# Mutating a nanobody against an L7Ae-like protein

The surface this nanobody covers is a patch of hydrophobic strand and helix side chains, bordered by charged and polar residues. It belongs to the 50S ribosomal protein L7Ae-like protein from Eubacteriaceae, and the nanobody meets it mainly through its CDR2 and CDR3 loops.

The target: MPNGSLMKIDVETFKSSPKVIGLNQTMKKMRKDEIRFVVLAEDCDAHIAETVKEACKTHQVHCIVAGTKAEIGKACEIDRPAAVIGFLDE

The starting nanobody: QVQLQESGGGLVQAGGSLRLSCATSTHSVNNYNMAWFRQAPGKEREFVAVLPRNTSITDYANSVKNRFTISRDNAKNTVYLQMNSLKPEDTAVYYCAASSAAKFNVENLGQFNWGQGTQVTVSS

The predicted pose of the binder on its target:
Amino acid sequence: MPNGSLMKIDVETFKSSPKVIGLNQTMKKMRKDEIRFVVLAEDCDAHIAETVKEACKTHQVHCIVAGTKAEIGKACEIDRPAAVIGFLDE
Amino acid sequence: QVQLQESGGGLVQAGGSLRLSCATSTHSVNNYNMAWFRQAPGKEREFVAVLPRNTSITDYANSVKNRFTISRDNAKNTVYLQMNSLKPEDTAVYYCAASSAAKFNVENLGQFNWGQGTQVTVSS
């Protein structure tokens, strides 16, 4: 089954796709019109989530809420949780 | 322009399942942001599901989350919408949509090329 209840995160896409990690880098790239879409953790701090969603609306970038910070950090192969991932325009 | 053909709509009892298909013969679906939208009588066309180009990441409208699944079969050049646990509120014309935009926004309907639609009717 390709869509198990806990497997919204595609590890190969996170691992292999150009991206920036974190609120600040994602916001910077979004202002430069370099973001394809954003992934936002389900357990992201509410203030950060609101900031990201508002920015995505302003810049007409789709925001996907999927996975926990821990799952996203693991999928990106970093040694800490990650709340915000900006996937880059190739 | 990519041309899309939906199929698989029909009449189904509440609680039932349907799978919609969206195919094209002229372009690779993997190179497009693929989405499903729906439009019930008297309502605006609304977002259902999206699969960004060249990824396996998916997103859904809250009303269909955990009941609907969008998927892509590159070998058949077809995108699917598997609809489970159907409700009368899911009754609508379902549209396949494709966008080649580098960034996409499911709220910007003008960026999409649309199929003709397939009717789904869920009876109670």

All structures and outcomes here come from computational prediction, not measurement. Numbering runs sequentially along each chain, without an antibody scheme. Mutated residues are always the nanobody's, and the residues they contact are the target's. Each design is compared with the baseline, the best so far.

## 1. Arg53→Asp + Asp59→Ile + Phe104→Val

In CDR2, Arg53 contacts the target's Arg36 and forms a salt bridge with Asp89, while Asp59 hydrogen-bonds to His62 and touches Ile64. In CDR3, Phe104 lies against Phe37 and His62. Is the predicted binding better, worse or equivalent?

Far worse. No reliable bound structure emerges. Losing a salt bridge, a hydrogen bond and a large side chain could each contribute.

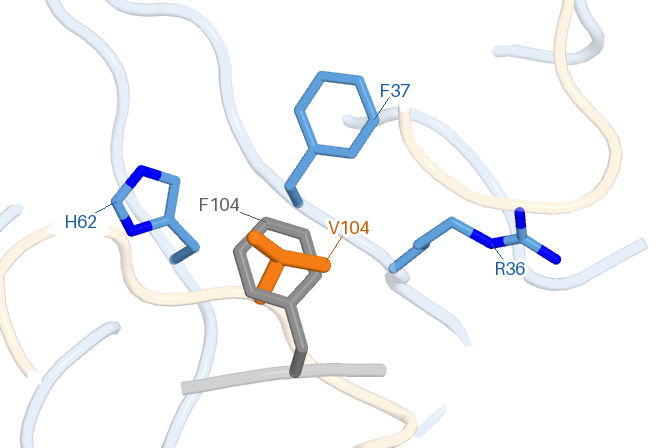
Phe104→Val near Arg36, Phe37 and His62, with the old side chain gray, the new one orange and target residues blue. Throughout, dashed lines are the polar contacts of just the one model drawn; some don't hold up in repeat predictions, and the text doesn't count them.

## 2. Ile57→Leu

Ile57 in CDR2 nestles among the target's Phe14, Phe37, Val39, Ile64 and Phe87. Does leucine make the modelled association less stable?

No, stability is about the same. Leucine keeps Phe14 and Phe37, gains Thr13 and loses the others, so this greasy patch seems to tolerate either shape. The baseline keeps isoleucine.

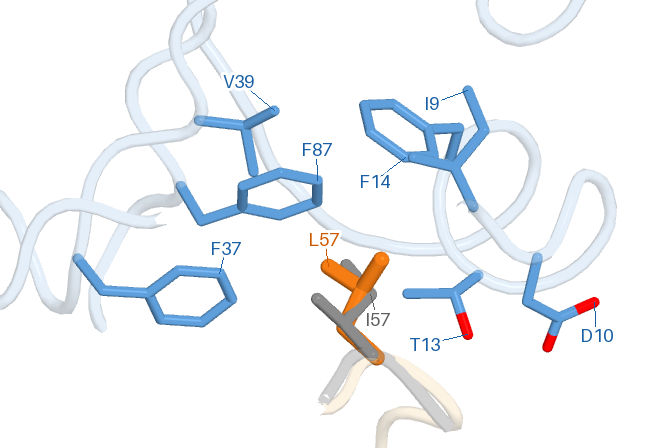
Ile57→Leu among target residues including Thr13, Phe14, Phe37 and Phe87.

## 3. Asp59→Tyr

The nanobody's Asp59 hydrogen-bonds to His62 beside Ile64. Is tyrosine predicted to outperform it?

No, it underperforms, and its placement is uncertain. A bulky ring probably cannot reproduce the short carboxylate's bond to histidine.

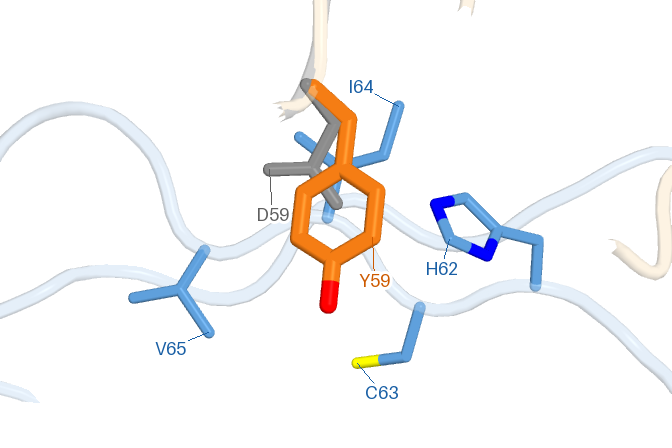
Asp59→Tyr overlaid on the baseline pose, near the target's His62 and Ile64.

## 4. Arg53→Phe + Lys103→Met

Arg53 pairs with the target's Asp89, and Lys103 in CDR3 with its Asp33. Do we lose predicted affinity?

Yes, it falls, and the docking becomes unclear. Neither neutral replacement can form a salt bridge, a plausible cause, though their effects cannot be separated.

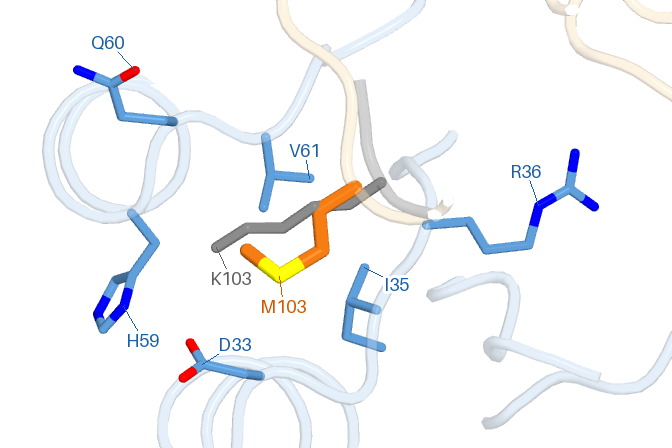
Lys103→Met near the target's Asp33, His59 and Val61.

## 5. Asp59→Leu + Asn105→Gln

Asp59 bonds to His62, and Asn105 in CDR3 rests on Gln60. If you are choosing what to order, should you expect better or worse binding?

Much worse, with no dependable model of the complex. Leucine's side chain cannot hydrogen-bond, which makes it the likelier culprit, but glutamine may contribute.

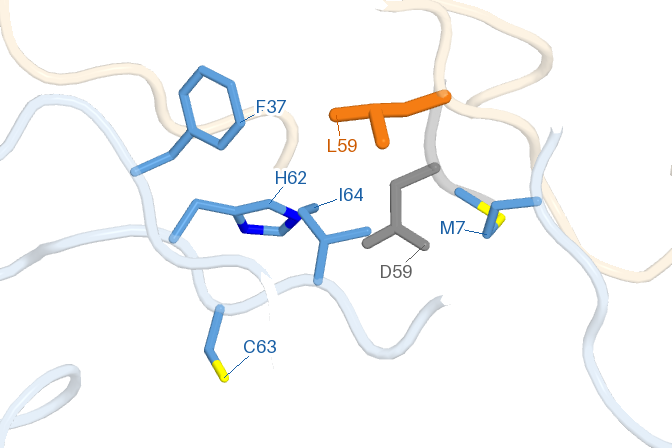
Asp59→Leu near the target's Phe37, His62 and Ile64.

## 6. Ser56→Tyr + Asp59→Asn

Ser56 in CDR2 hydrogen-bonds to the target's Asp10, and Asp59 to His62. Do these mutations weaken or strengthen the predicted association?

They weaken it, leaving the binding geometry unresolved. Asparagine keeps aspartate's size without its charge, so charge may matter, although tyrosine's bulk could also be responsible.

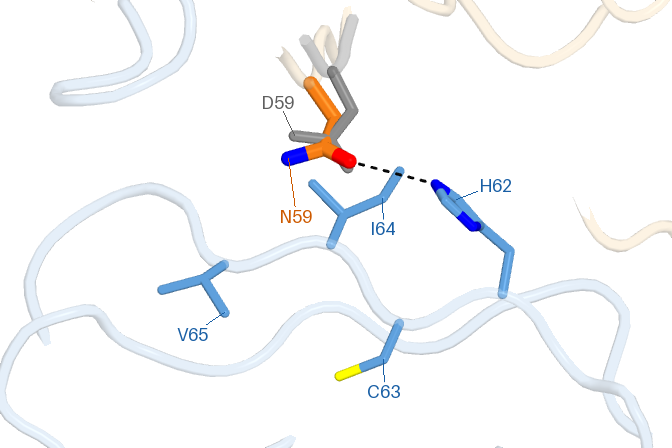
Asp59→Asn beside the target's His62 and Ile64.

## 7. Asp59→Thr + Lys103→Arg + Asn105→Gln

The original residues engage the target's His62, Asp33 and Gln60, respectively. In the model, is this a better, worse or equivalent binder?

A far worse one, without a convincing pose. The CDR3 mutations are chemically conservative, so suspicion again falls on losing Asp59, though this design cannot isolate it.

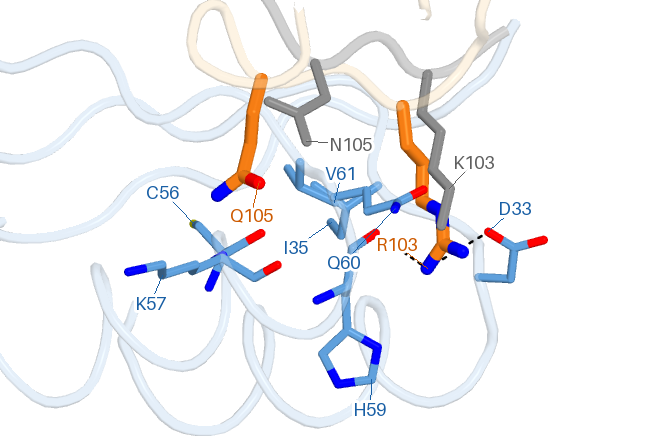
Lys103→Arg + Asn105→Gln near the target's Asp33, His59, Gln60 and Val61.

## 8. Asn54→Asp + Ser56→Arg

Asn54 in CDR2 has no consistent partner, while Ser56 bonds to Asp10. Does the computed association become less stable?

No, it becomes more stable, and both mutations enter the baseline. Arg56 leans on Asp10 and trades its hydrogen bonds there for a backbone bond to Thr13. Asp54 still lacks a partner, and the nanobody's Ile57 loses touch with Ile64. Positive charge near Asp10 may help, although no salt bridge appears and neither mutation is tested alone.

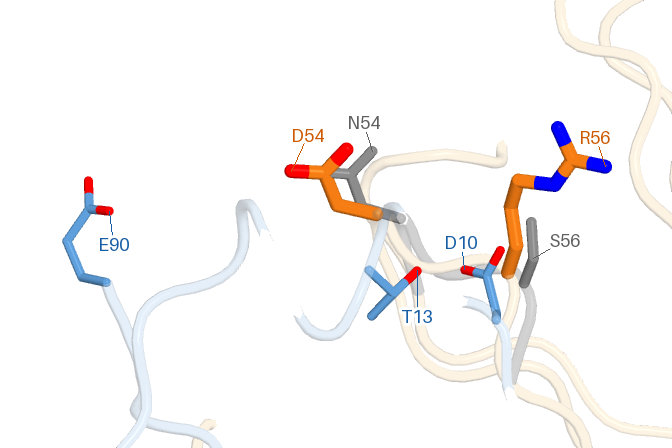
Ser56→Arg + Asn54→Asp with the target's Asp10, Thr13 and Glu90.

## 9. Asp59→His + Phe104→Leu

Both original residues meet the target's His62, and Phe104 also touches Phe37. Would this design be expected to beat the baseline?

No, it falls far short and finds no clear docking position. Leucine stays hydrophobic, so the missing carboxylate is again a suspect, but the blame could be shared.

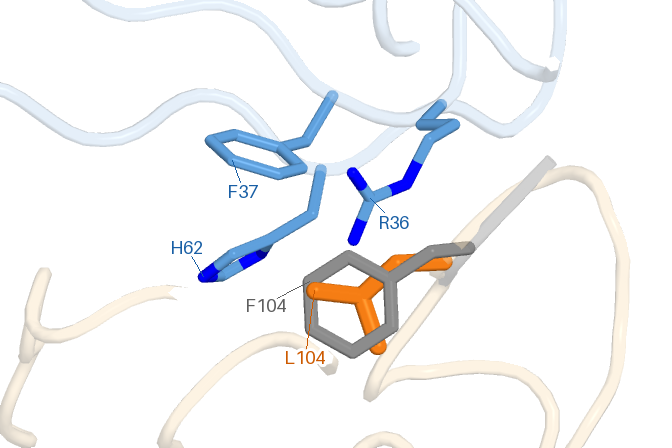
Phe104→Leu near the target's Arg36, Phe37 and His62.

## 10. Asn33→Thr + Arg56→Lys + Asn105→Arg

The nanobody's Asn33, in CDR1, grazes Arg36. Arg56 contacts Asp10 and Thr13, and Asn105 touches Gln60. Does predicted affinity drop?

No, it rises, and all three mutations carry forward. Thr33 has no lasting contact, and Lys56 keeps arginine's partners. Arg105 spans the target's Lys57, Gln60 and Val61, bonding to the Val61 backbone, while the nanobody's Lys103 picks up Gln60. That broader contact could explain the gain, but it isn't isolated.

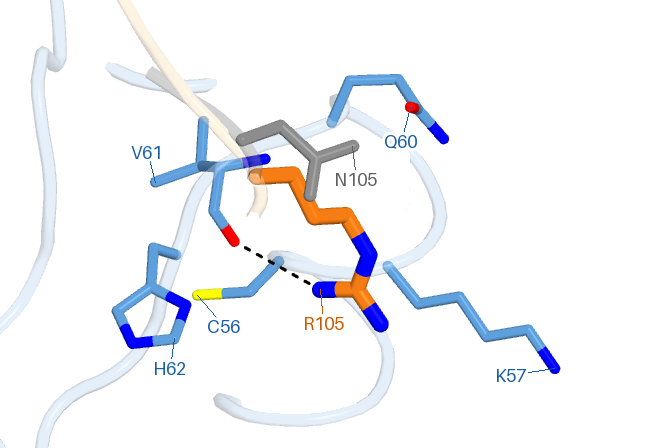
Asn105→Arg beside the target's Lys57, Gln60 and Val61.

## 11. Lys103→Gly

Lys103 forms a salt bridge with the target's Asp33, bonds to the His59 backbone and touches Arg36, Gln60 and Val61. Before ordering this one, would you expect binding to improve or drop?

It is predicted to drop sharply, with no trustworthy pose. Glycine removes the charged tip and the chain that carries it, and may also loosen CDR3.

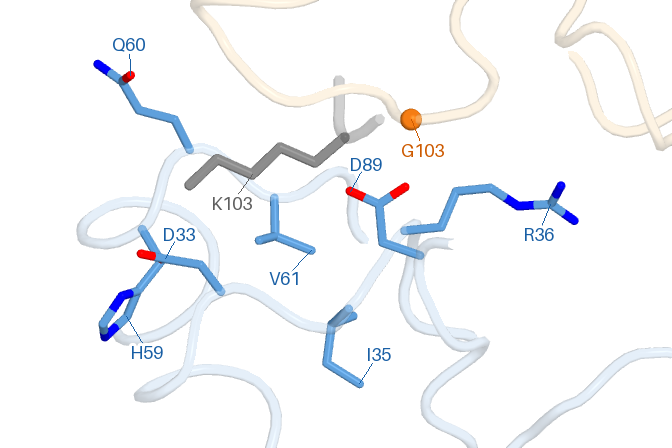
Lys103→Gly near the target's Asp33, Arg36, His59 and Val61.

## 12. Phe104→Met + Arg105→Asn

Phe104 touches Phe37 and His62 and makes a backbone bond with the latter. Arg105 covers the target's Lys57, Gln60 and Val61. Is the modelled association weakened or strengthened?

Strengthened, making this the baseline. Met104 keeps phenylalanine's contacts and adds a backbone-to-backbone bond with Arg36, while Asn105 touches only Gln60. The nanobody's Arg53 now presses against Arg36, and Lys103 lets go of Arg36 and Gln60. Flexible methionine may let the loop settle closer, though the reversion could also contribute. Arg105's extra contacts appear dispensable.

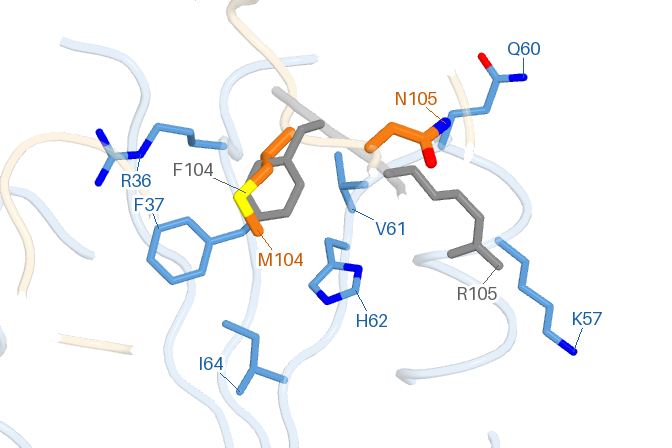
Phe104→Met + Arg105→Asn near the target's Arg36, Phe37, Gln60 and His62.

## 13. Pro52→Gln

Pro52 in CDR2 sits against the target's Phe37. Does glutamine give a better, worse or equivalent predicted binder?

A far worse one, whose orientation is uncertain. Proline's compact, rigid ring probably both fits against Phe37 and shapes the loop.

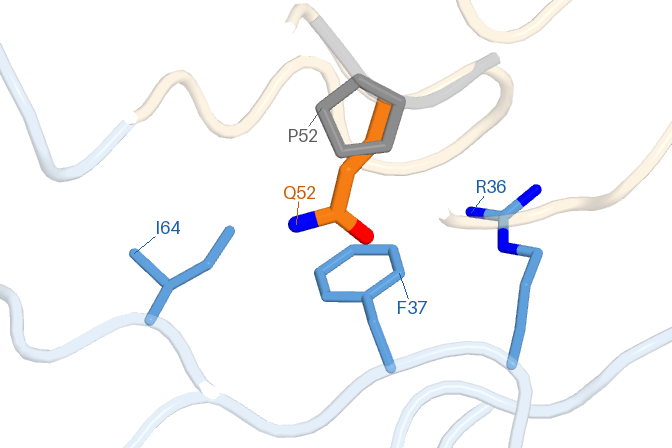
Pro52→Gln overlaid on the baseline pose, near the target's Arg36, Phe37 and Ile64.

## 14. Asn105→Tyr

Asn105 touches only the target's Gln60. Does tyrosine destabilize the predicted complex?

No, stability is essentially unchanged. The ring adds contact with Val61 to no evident benefit, suggesting a permissive position. Asparagine stays.

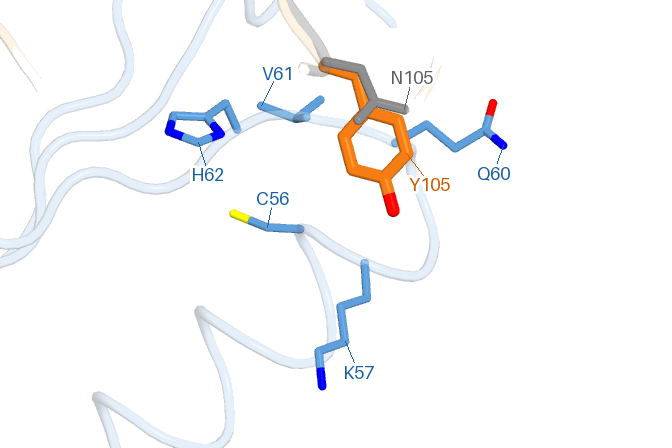
Asn105→Tyr beside the target's Gln60 and Val61.

## 15. Lys56→Thr + Lys103→Asp

Lys56 contacts the target's Asp10 and Thr13, while Lys103 engages its Asp33, His59 and Val61. Does this design outperform the baseline in the model?

No, it badly underperforms, and no pose is well supported. Asp103 would face a like charge on the target's Asp33, and losing Lys56 may add to the cost.

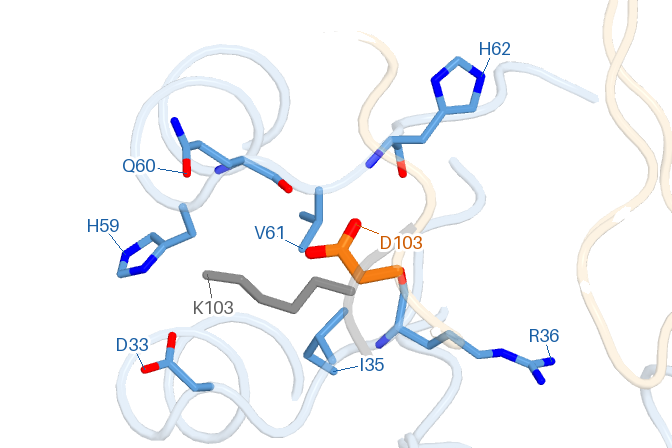
Lys103→Asp overlaid on the baseline pose, near the target's Asp33, His59 and Val61.

## 16. Asn105→Leu + Val106→Glu

Asn105 rests on the target's Gln60, and Val106 in CDR3 on His62. Do we give up computed affinity?

Yes, a great deal, and the bound arrangement is unclear. Position 105 has accepted varied side chains, so replacing a small hydrophobic valine with charged glutamate is the likelier cause.

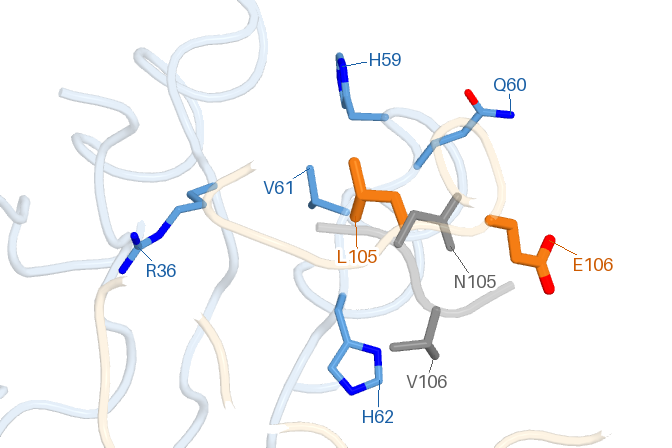
Val106→Glu + Asn105→Leu overlaid on the baseline pose, near the target's Gln60 and His62.

## 17. Thr33→Asn

The nanobody's Thr33 makes no regular contact with the target. If you order the version with asparagine restored, is it expected to bind better or worse?

Better, and it becomes the baseline. Asn33 only brushes Arg36, so the contacts don't explain the gain.

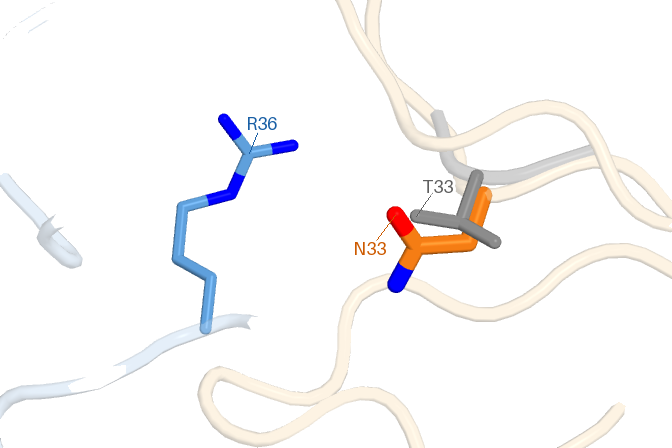
Thr33→Asn near the target's Arg36.

## 18. Arg53→Asp + Met104→Asp

Arg53 engages the target's Arg36 and Asp89, while Met104 meets Arg36, Phe37 and His62. Do two aspartates weaken or strengthen the predicted association?

They weaken it greatly, leaving no credible pose. Asp53 could be repelled by Asp89, and Asp104 would put a charge against hydrophobic Phe37.

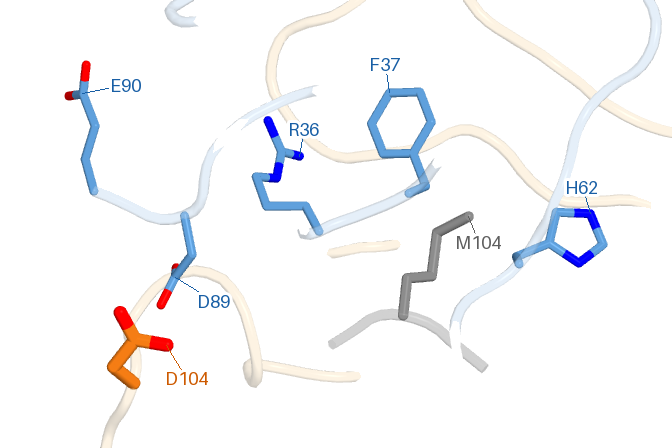
Met104→Asp overlaid on the baseline pose, near the target's Arg36, Phe37, His62 and Asp89.

## 19. Pro52→Ile + Met104→Tyr

Both original residues touch the target's Phe37, and Met104 also makes backbone bonds with Arg36 and His62. Is predicted binding better, worse or equivalent?

Far worse. Ile52 keeps Phe37 and reaches Ile64, but Tyr104 retains only His62. The nanobody's Arg53 loses its Asp89 salt bridge and its packing against Arg36, and Lys56 shifts its backbone bond from Thr13 to Asp10. The bulkier pair seems to displace neighboring contacts.

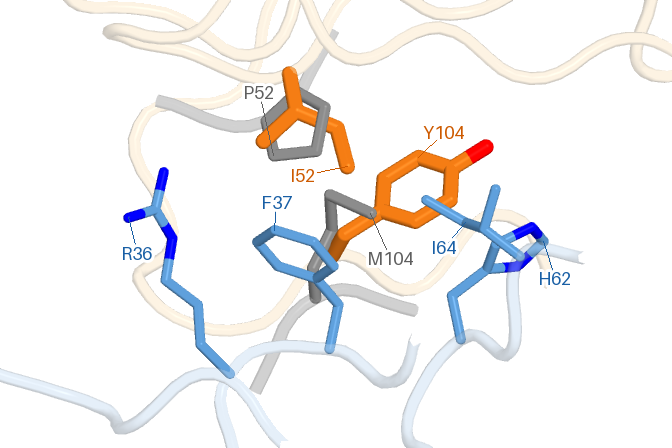
Met104→Tyr + Pro52→Ile near the target's Arg36, Phe37, His62 and Ile64.

## What this target wants

Design 17 is the overall best, with a confidently modelled interface and far better predicted binding than the start. Its net mutations are Asn54→Asp + Ser56→Lys + Phe104→Met.

Its sequence: QVQLQESGGGLVQAGGSLRLSCATSTHSVNNYNMAWFRQAPGKEREFVAVLPRDTKITDYANSVKNRFTISRDNAKNTVYLQMNSLKPEDTAVYYCAASSAAKMNVENLGQFNWGQGTQVTVSS

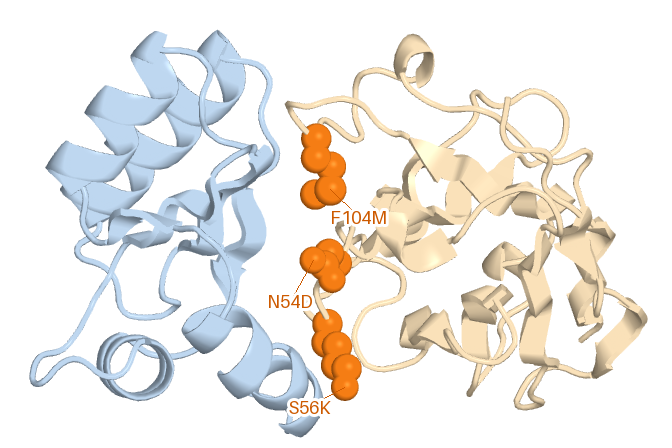
The final complex, with the target pale blue, the nanobody pale orange and side chains that differ from the start as orange spheres.

The predictions favor a hydrophobic center around the target's Phe37, supplied by the nanobody's compact Pro52, an isoleucine or leucine at 57, and flexible Met104, whose backbone bonds to Arg36 and His62.

Around that center, they favor complementary charges: Arg53 for the target's Asp89, Lys103 for its Asp33, and lysine or arginine at nanobody position 56 beside Asp10. The nanobody's Asp59 and Val106 meet His62, and every design replacing either fares worse, though usually alongside other mutations. Asparagine is preferred to threonine at nanobody position 33, while 105 is comparatively forgiving.

The modelled results argue against replacing Pro52, removing or reversing the charges at 53 and 103, or putting acids at 104 and 106. Extra contacts alone are a poor guide, especially when a larger side chain disturbs the bonds around it.